The target is a SnoaL-like domain-containing protein from Rhodobacterales, with this sequence: MKFQRGIDQTMTMTKREVVEHWFSEIWDAGNISALDELLAPSLGEDGQIYGGLALRKELPLLVDVLRGLVGPMKTEILVYLEDGEWVSVYYRTNGAGEEGHKPVKVESLLMFRFDQGLIVDLISRIDSLALFEQLGQMPPDTLLGCFSGQSLIWK

The starting binder is a helical miniprotein of 66 residues: MLSREEVEARARAVAEKYGMTELGLLMIANNPKAQERAREEYGEDSDEVIEMAVIRARALAEWMQQ

Predicted structure:
Amino acid sequence: MKFQRGIDQTMTMTKREVVEHWFSEIWDAGNISALDELLAPSLGEDGQIYGGLALRKELPLLVDVLRGLVGPMKTEILVYLEDGEWVSVYYRTNGAGEEGHKPVKVESLLMFRFDQGLIVDLISRIDSLALFEQLGQMPPDTLLGCFSGQSLIWK
Amino acid sequence: MLSREEVEARARAVAEKYGMTELGLLMIANNPKAQERAREEYGEDSDEVIEMAVIRARALAEWMQQ
């Protein structure tokens, strides 16, 4: 697939098609170069994603790290809402547990803001607790423990 | 032996030098794909970035085991 003319294709793509391309190319296929085709040059120079990463500079790092933790994955859009320049999605990341990885099924929220067919802003809320519990990097039942009023303490 | 505070300060300095966040630096430590990306992005300087990331993550892990 050649996405080098992404501006022309993006200008003809609907917001829904861009969002579907986002999940299929970047997350499912790991084609990081697709970010250059989907993101506006003005995207997020001062913005943050995932609670602290620099949005523009470190989004590829986030993709690589999460894909490395989960392994082969498939993303499903469960709810799609569009209003004006904004798209909000509730989506599921499915890792089947291949190539030495633990299986995961994590549901998260992502909002996109568009201008002239390109992504100009992202607001991401990955369910990190579910993710790291399922990956085995946090104790099982961490959420239940916290709701029961316990403070979890590292030793 | 450097204290945790000293390791964190050095990691912050490296992160600032290369225009990264401290979280971004830490995420490189034990992730082969992230390390490969660092080599592509920083070239010859990637050794400094990766080494500091590994030191930072190791210090964090040692603190968490105490």

The site centres on a helical stretch of the target, where nonpolar Pro60, Leu61, Leu62 and Val65 lie among charged Lys57, Glu58, Asp64 and Arg67. Target Ile32, the loop from Tyr50 to Ala54, and the terminal Trp154 and Lys155 complete the surface. All structures and binding effects described here are computed, and none is measured. Each design is made from the baseline, the best binder up to that point, and compared with it.

## Design 1: Arg37Ile and Gln66Glu

Binder Arg37, in helix 3, lies against target Ile32 and Pro60 and forms a salt bridge with Asp64. Gln66, at the binder's end, makes a backbone hydrogen bond with target Lys155. The predicted effect of Arg37Ile and Gln66Glu on affinity is detrimental, so the starting binder remains the baseline.

Ile37 has no lasting hold on the target, and Glu66 touches Lys155 without the hydrogen bond. Losing arginine's reach and charge is a plausible cause, though either mutation could contribute.

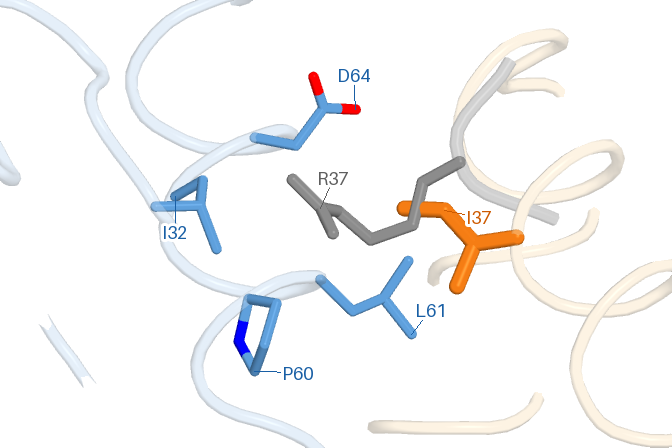
Arg37Ile beside target Ile32, Pro60, Leu61 and Asp64, with the old side chain gray, the new one orange and target residues blue. Throughout, dashed lines are the polar contacts of just the one model drawn; the text counts only contacts that most of the models share.

## Design 2: Leu23Phe and Arg37Gln

Binder Leu23, in helix 2, rests against target Leu53. It becomes phenylalanine, while the salt-bridging Arg37 becomes glutamine. Against the target, this variant is predicted to perform worse than the baseline, and it is set aside.

Phe23 touches target Gly52 as well as Leu53. Gln37 hydrogen-bonds to Asp64 but leaves Ile32 and Pro60. A neutral amide may be a poor substitute for the ion pair, although the ring at 23 could share the blame.

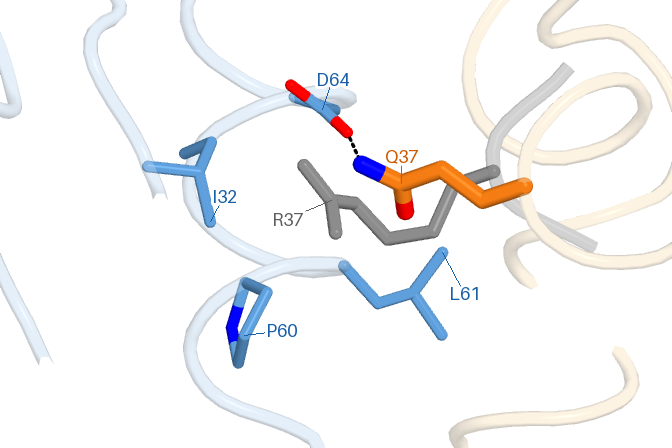
Arg37Gln with target Ile32, Pro60, Leu61 and Asp64.

## Design 3: Met27Leu

Binder Met27, in helix 2, contacts target Leu53 and Val65. With Met27Leu, the binder is expected to bind the target more readily, and this design becomes the baseline.

Leu27 keeps both partners and adds target Leu61 and Leu62, while neighbouring binder Ile28 also meets Leu61. Branched and less flexible than methionine, leucine probably fits this nonpolar patch more snugly. The gain comes despite the loss of a salt bridge between binder Glu41 and target Lys57.

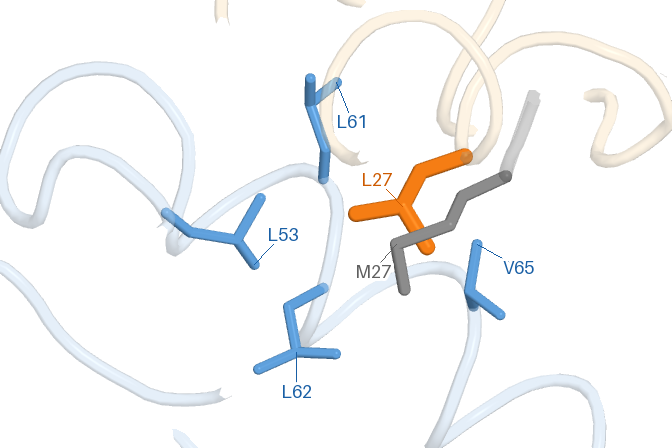
Met27Leu with target Leu53, Leu61, Leu62 and Val65.

## Design 4: Ile28Val

Binder Ile28 sits against target Leu61. For binding to the target, Ile28Val is predicted to be about neutral, and isoleucine stays.

Val28 still reaches Leu61, which suggests that isoleucine's extra carbon adds little here.

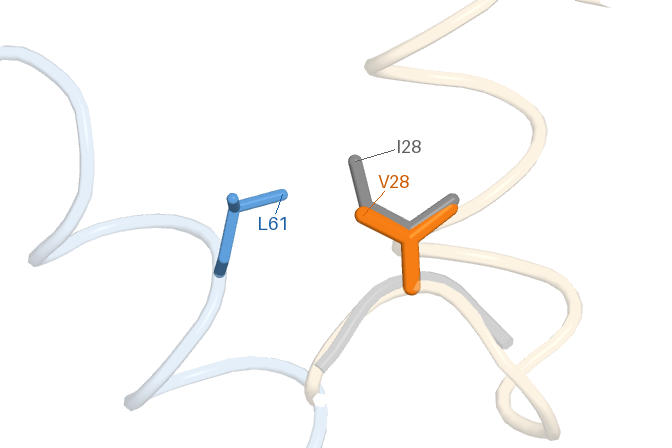
Ile28Val with target Leu61.

## Design 5: Leu27His

Binder Leu27 nestles among target Leu53, Leu61, Leu62 and Val65. Following Leu27His, the binder is expected to bind far less tightly, so leucine is retained.

The modelled complex is too uncertain for new contacts to be described. A likely reason is that histidine's polar ring must shed water to enter a patch whose side chains offer no hydrogen bonds in return.

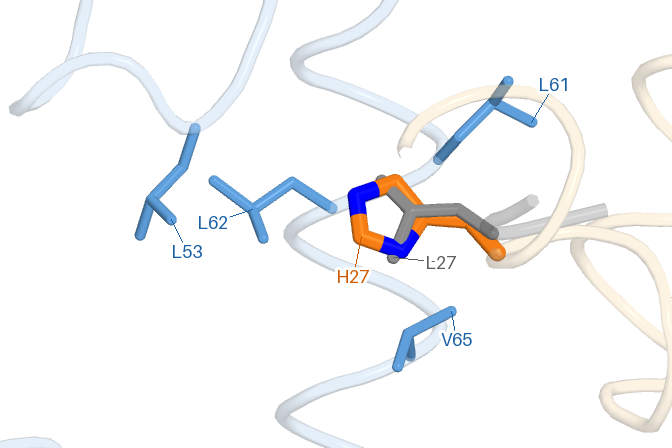
Leu27His with target Leu53, Leu61, Leu62 and Val65.

## Design 6: Leu23Val

In the current baseline, binder Leu23 contacts target Gly51 and Leu53. The computed effect of Leu23Val on affinity is strongly detrimental, and the mutation is dropped.

Val23 only grazes Leu53, and binder Leu27 loses touch with that residue too. Valine is nonpolar but apparently too short to reach the target loop properly. Its branching next to the backbone also suits a helix less well.

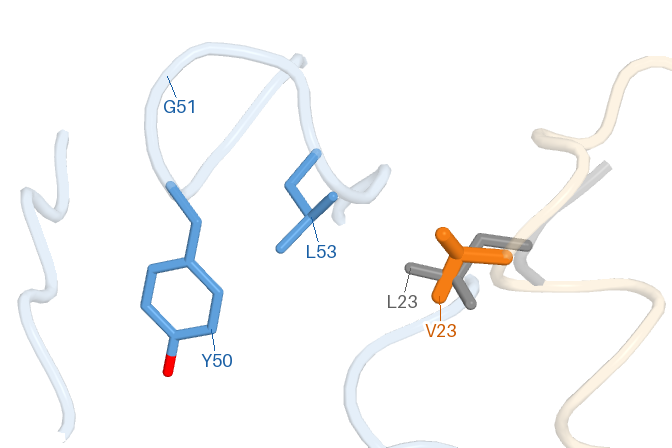
Leu23Val with target Tyr50, Gly51 and Leu53.

## Design 7: Leu27Glu

Here glutamate replaces binder Leu27 among the target's Leu53, Leu61, Leu62 and Val65. The variant is predicted to perform far worse than the baseline, which is unchanged.

No reliable binding arrangement emerges. Burying a carboxylate without a countercharge is costly, and together with the histidine result this suggests that position 27 needs a nonpolar side chain.

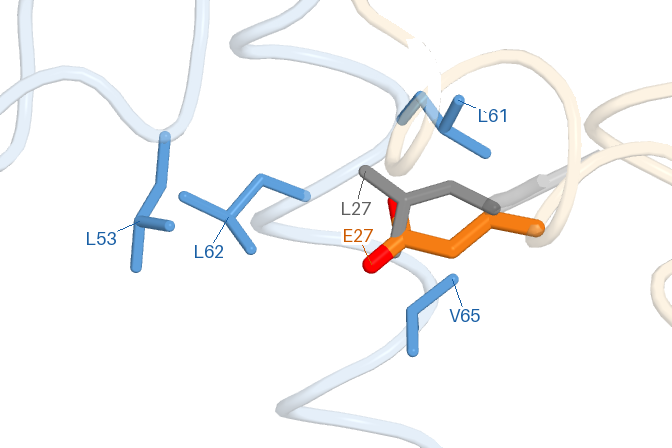
Leu27Glu with target Leu53, Leu61, Leu62 and Val65.

## Design 8: Ala34Thr

Binder Ala34, in helix 3, makes only glancing contact with target Leu61 and Asp64. Carrying Ala34Thr, the binder is expected to engage the target more readily, and the mutation joins Met27Leu in the baseline.

Thr34 settles against both residues, while binder Asn31 gives up its contact with Asp64. Threonine probably fills space that alanine leaves open, and its mix of methyl and hydroxyl suits a border between nonpolar and charged surface.

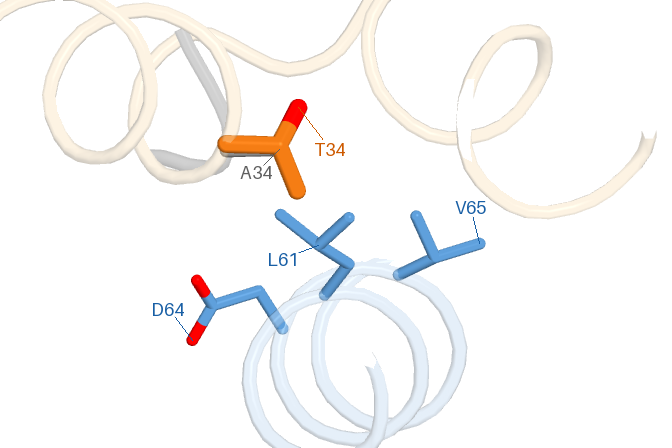
Ala34Thr with target Leu61, Asp64 and Val65.

## Design 9: Val49Ile

Binder Val49, in helix 4, has no persistent contact with the target. For binding, Val49Ile is predicted to be essentially neutral, and it is not adopted.

Ile49 also stays clear of the target, so this conservative change has little opportunity to affect the interface.

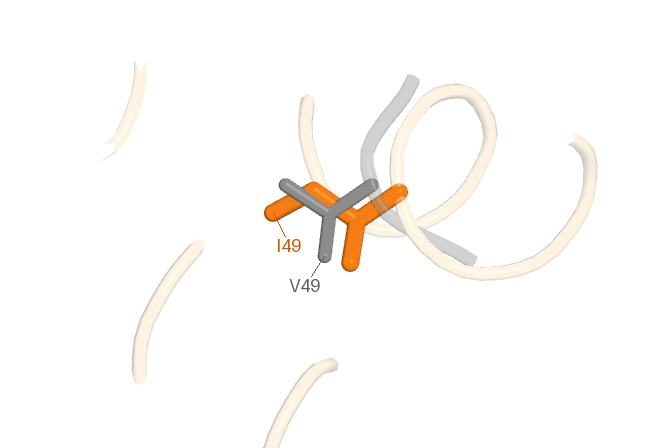
Val49Ile, with no target residue near enough to be drawn.

## Design 10: Arg37Tyr

Binder Arg37 now lies along target Ile32, Pro60 and Leu61 and pairs with Asp64. Following Arg37Tyr, the binder is expected to bind much less tightly, so arginine stays.

Tyr37 keeps Pro60 and Leu61 and hydrogen-bonds to the backbone of target Lys57. However, the salt bridge and the Ile32 contact disappear, and binder Thr34 parts from Asp64. This single mutation shows that the position matters in its own right. Isoleucine, glutamine and tyrosine all lack arginine's charge, which points to the pairing with Asp64.

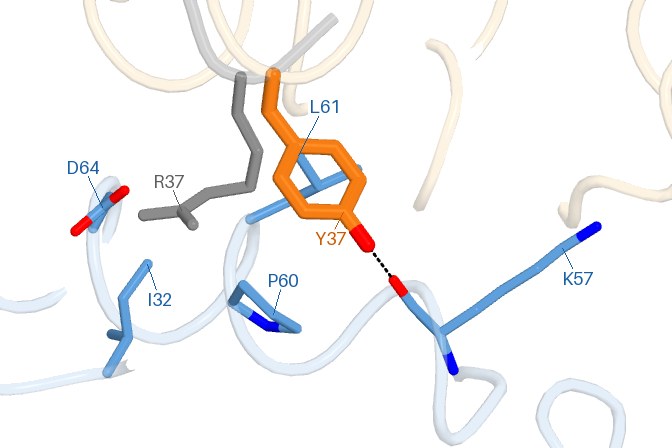
Arg37Tyr with target Ile32, Lys57, Pro60, Leu61 and Asp64.

## Design 11: Thr21Ser

Binder Thr21, in the loop before helix 2, touches target Glu58 and hydrogen-bonds to it through both backbone and side chain. Little or no effect on affinity is expected from Thr21Ser, and threonine is kept.

Ser21 loses the close packing but preserves the hydrogen bonds, so these probably matter more than threonine's methyl group.

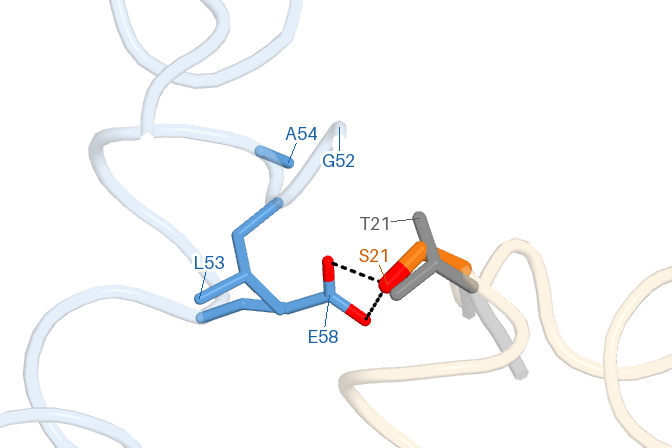
Thr21Ser with target Gly52, Leu53, Ala54 and Glu58.

## Design 12: Ala15Met and Met20Leu

Binder Ala15, in helix 1, makes no regular target contact, while Met20, in the following loop, brushes target Lys57, Glu58 and Leu61. The variant with Ala15Met and Met20Leu is predicted to outperform the baseline, and both mutations are carried forward.

Leu20 fits against Lys57 and Glu58, and binder Thr21 regains contact with target Leu53, although binder Gly19 and Asn31 lose hydrogen bonds. Met15 remains off the interface. Leucine may seat the loop better against the carbon portions of the charged side chains, but an internal effect of Met15 cannot be excluded.

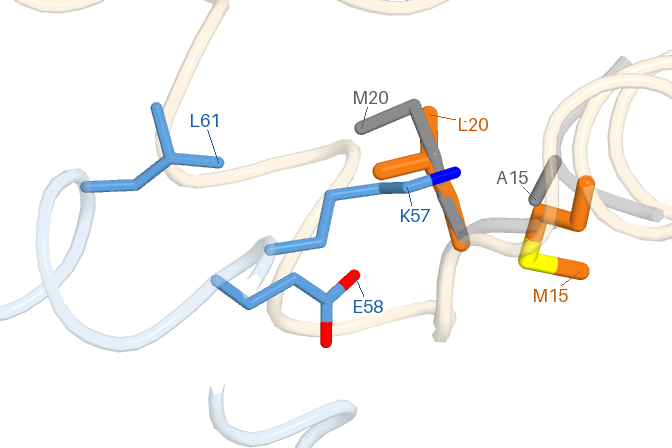
Met20Leu, made together with Ala15Met, with target Lys57, Glu58 and Leu61.

## Design 13: Leu23Phe and Ala57Gly

Binder Leu23 now contacts target Tyr50 and Leu53, while binder Ala57, in helix 4, is off the interface. With Leu23Phe and Ala57Gly, the binder is expected to bind less readily, and neither mutation is kept.

Phe23 retains Leu53 but loses Tyr50, and Gly57 gains no partner. The ring may fit the target loop poorly, or glycine may loosen the binder's helix. The two effects cannot be separated.

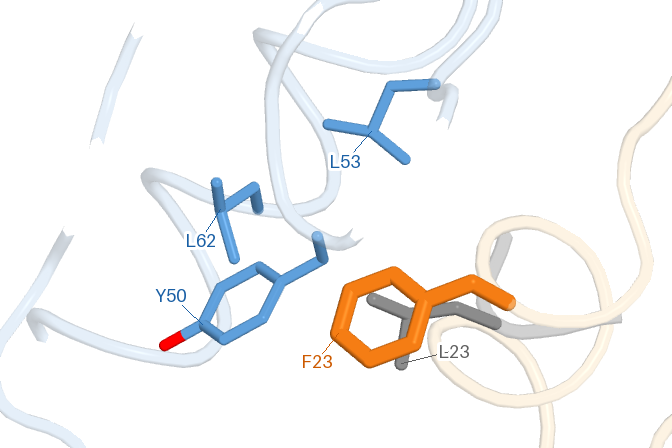
Leu23Phe with target Tyr50, Leu53 and Leu62.

## Design 14: Met1Ser

Met1, the binder's first residue, has no steady partner on the target. Met1Ser is computed to be roughly neutral for binding, and the baseline stands.

Ser1 is equally uninvolved, as is reasonable for a chain end away from the site.

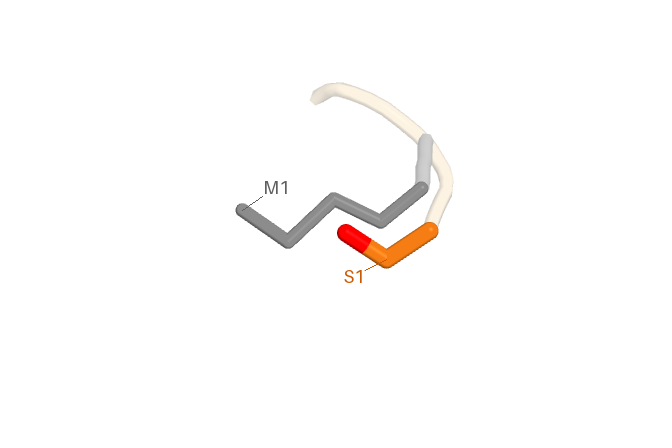
Met1Ser, with no target residue within drawing range.

## Design 15: Arg58Lys and Met64Leu

Both positions are in the binder's helix 4. Arg58 is off the interface, whereas Met64 rests on target Trp154 and makes a backbone hydrogen bond with Lys155. Following Arg58Lys and Met64Leu, the binder is expected to bind about as tightly as the baseline, which is retained.

Lys58 stays out of contact, and Leu64 keeps Trp154 but loses the hydrogen bond. Either nonpolar side chain seems adequate beside the tryptophan.

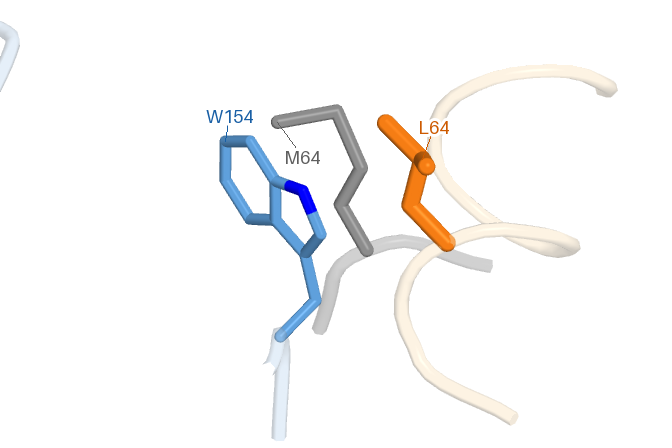
Met64Leu with target Trp154.

## Design 16: Leu23Asn

Asparagine replaces binder Leu23 beside target Tyr50 and Leu53. The predicted effect on affinity is severely detrimental, so leucine remains.

Asn23 hydrogen-bonds to the backbone of target Gly51 and touches Leu53, but loses Tyr50. The new bond apparently cannot repay the lost nonpolar contact. Considered with valine and phenylalanine, this suggests that both shape and hydrophobicity count here.

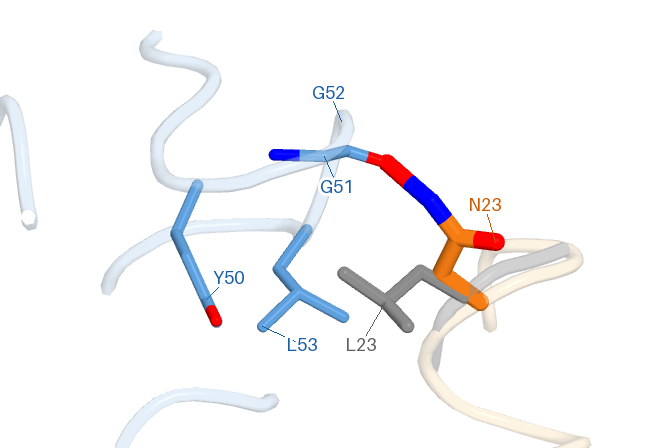
Leu23Asn with target Tyr50, Gly51, Gly52 and Leu53.

## Design 17: Leu25Phe and Lys33Ser

Binder Leu25, in helix 2, skims target Glu58. Binder Lys33, in helix 3, lies against target Asp64, close to the like charge of Arg67. The variant with Leu25Phe and Lys33Ser is predicted to perform far worse than the baseline and is discarded.

Phe25 remains marginal to the interface, and Ser33 hydrogen-bonds to Asp64. Binder Asn30 gains contact with target Val65 as Asn31 loses it, and Thr34 leaves Asp64. Any relief of charge repulsion seems outweighed, perhaps by this rearrangement, but neither mutation can be singled out.

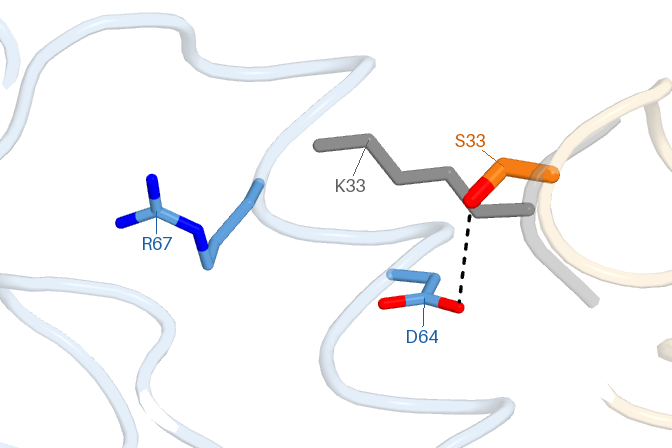
Lys33Ser with target Asp64 and Arg67.

## The resulting binder

The best overall is design 12, which carries Ala15Met, Met20Leu, Met27Leu and Ala34Thr. It is predicted to bind far better than the starting binder, with a confidently modelled interface.

Its sequence is: MLSREEVEARARAVMEKYGLTELGLLLIANNPKTQERAREEYGEDSDEVIEMAVIRARALAEWMQQ

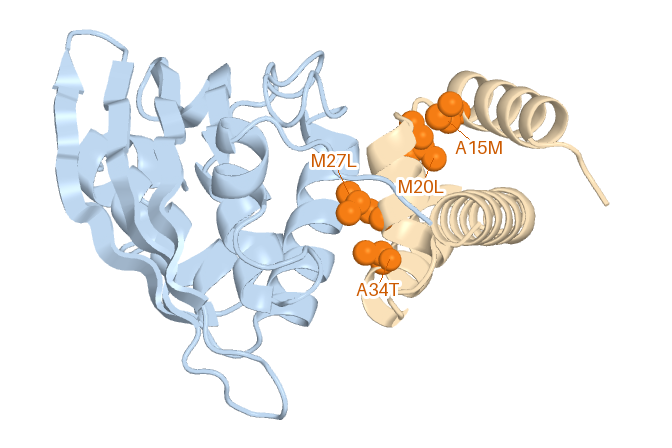
The final complex, with the target pale blue, the binder pale orange and the side chains that differ from the start as orange spheres.

## What the target favors

The predictions favor leucine at binder position 27, against target Leu61, Leu62 and Val65, and at 23, against Tyr50 and Leu53. They favor arginine at 37 to pair with target Asp64, threonine at 34 between Leu61 and Asp64, and a small hydroxyl side chain at 21 for Glu58. Leucine at 20 is favored in combination with Met15. Binder positions 28 and 64 appear to tolerate similar nonpolar residues, and the binder's tail adds backbone hydrogen bonds to target Lys155.

The predictions argue against polar or charged residues at 27, shorter or polar ones at 23, and removing the charge at 37. Designs containing Phe23, or Phe25 with Ser33, also fare worse, with less certain blame. In these models, a new hydrogen bond does not make up for losing a well-fitted leucine or the salt bridge to Asp64.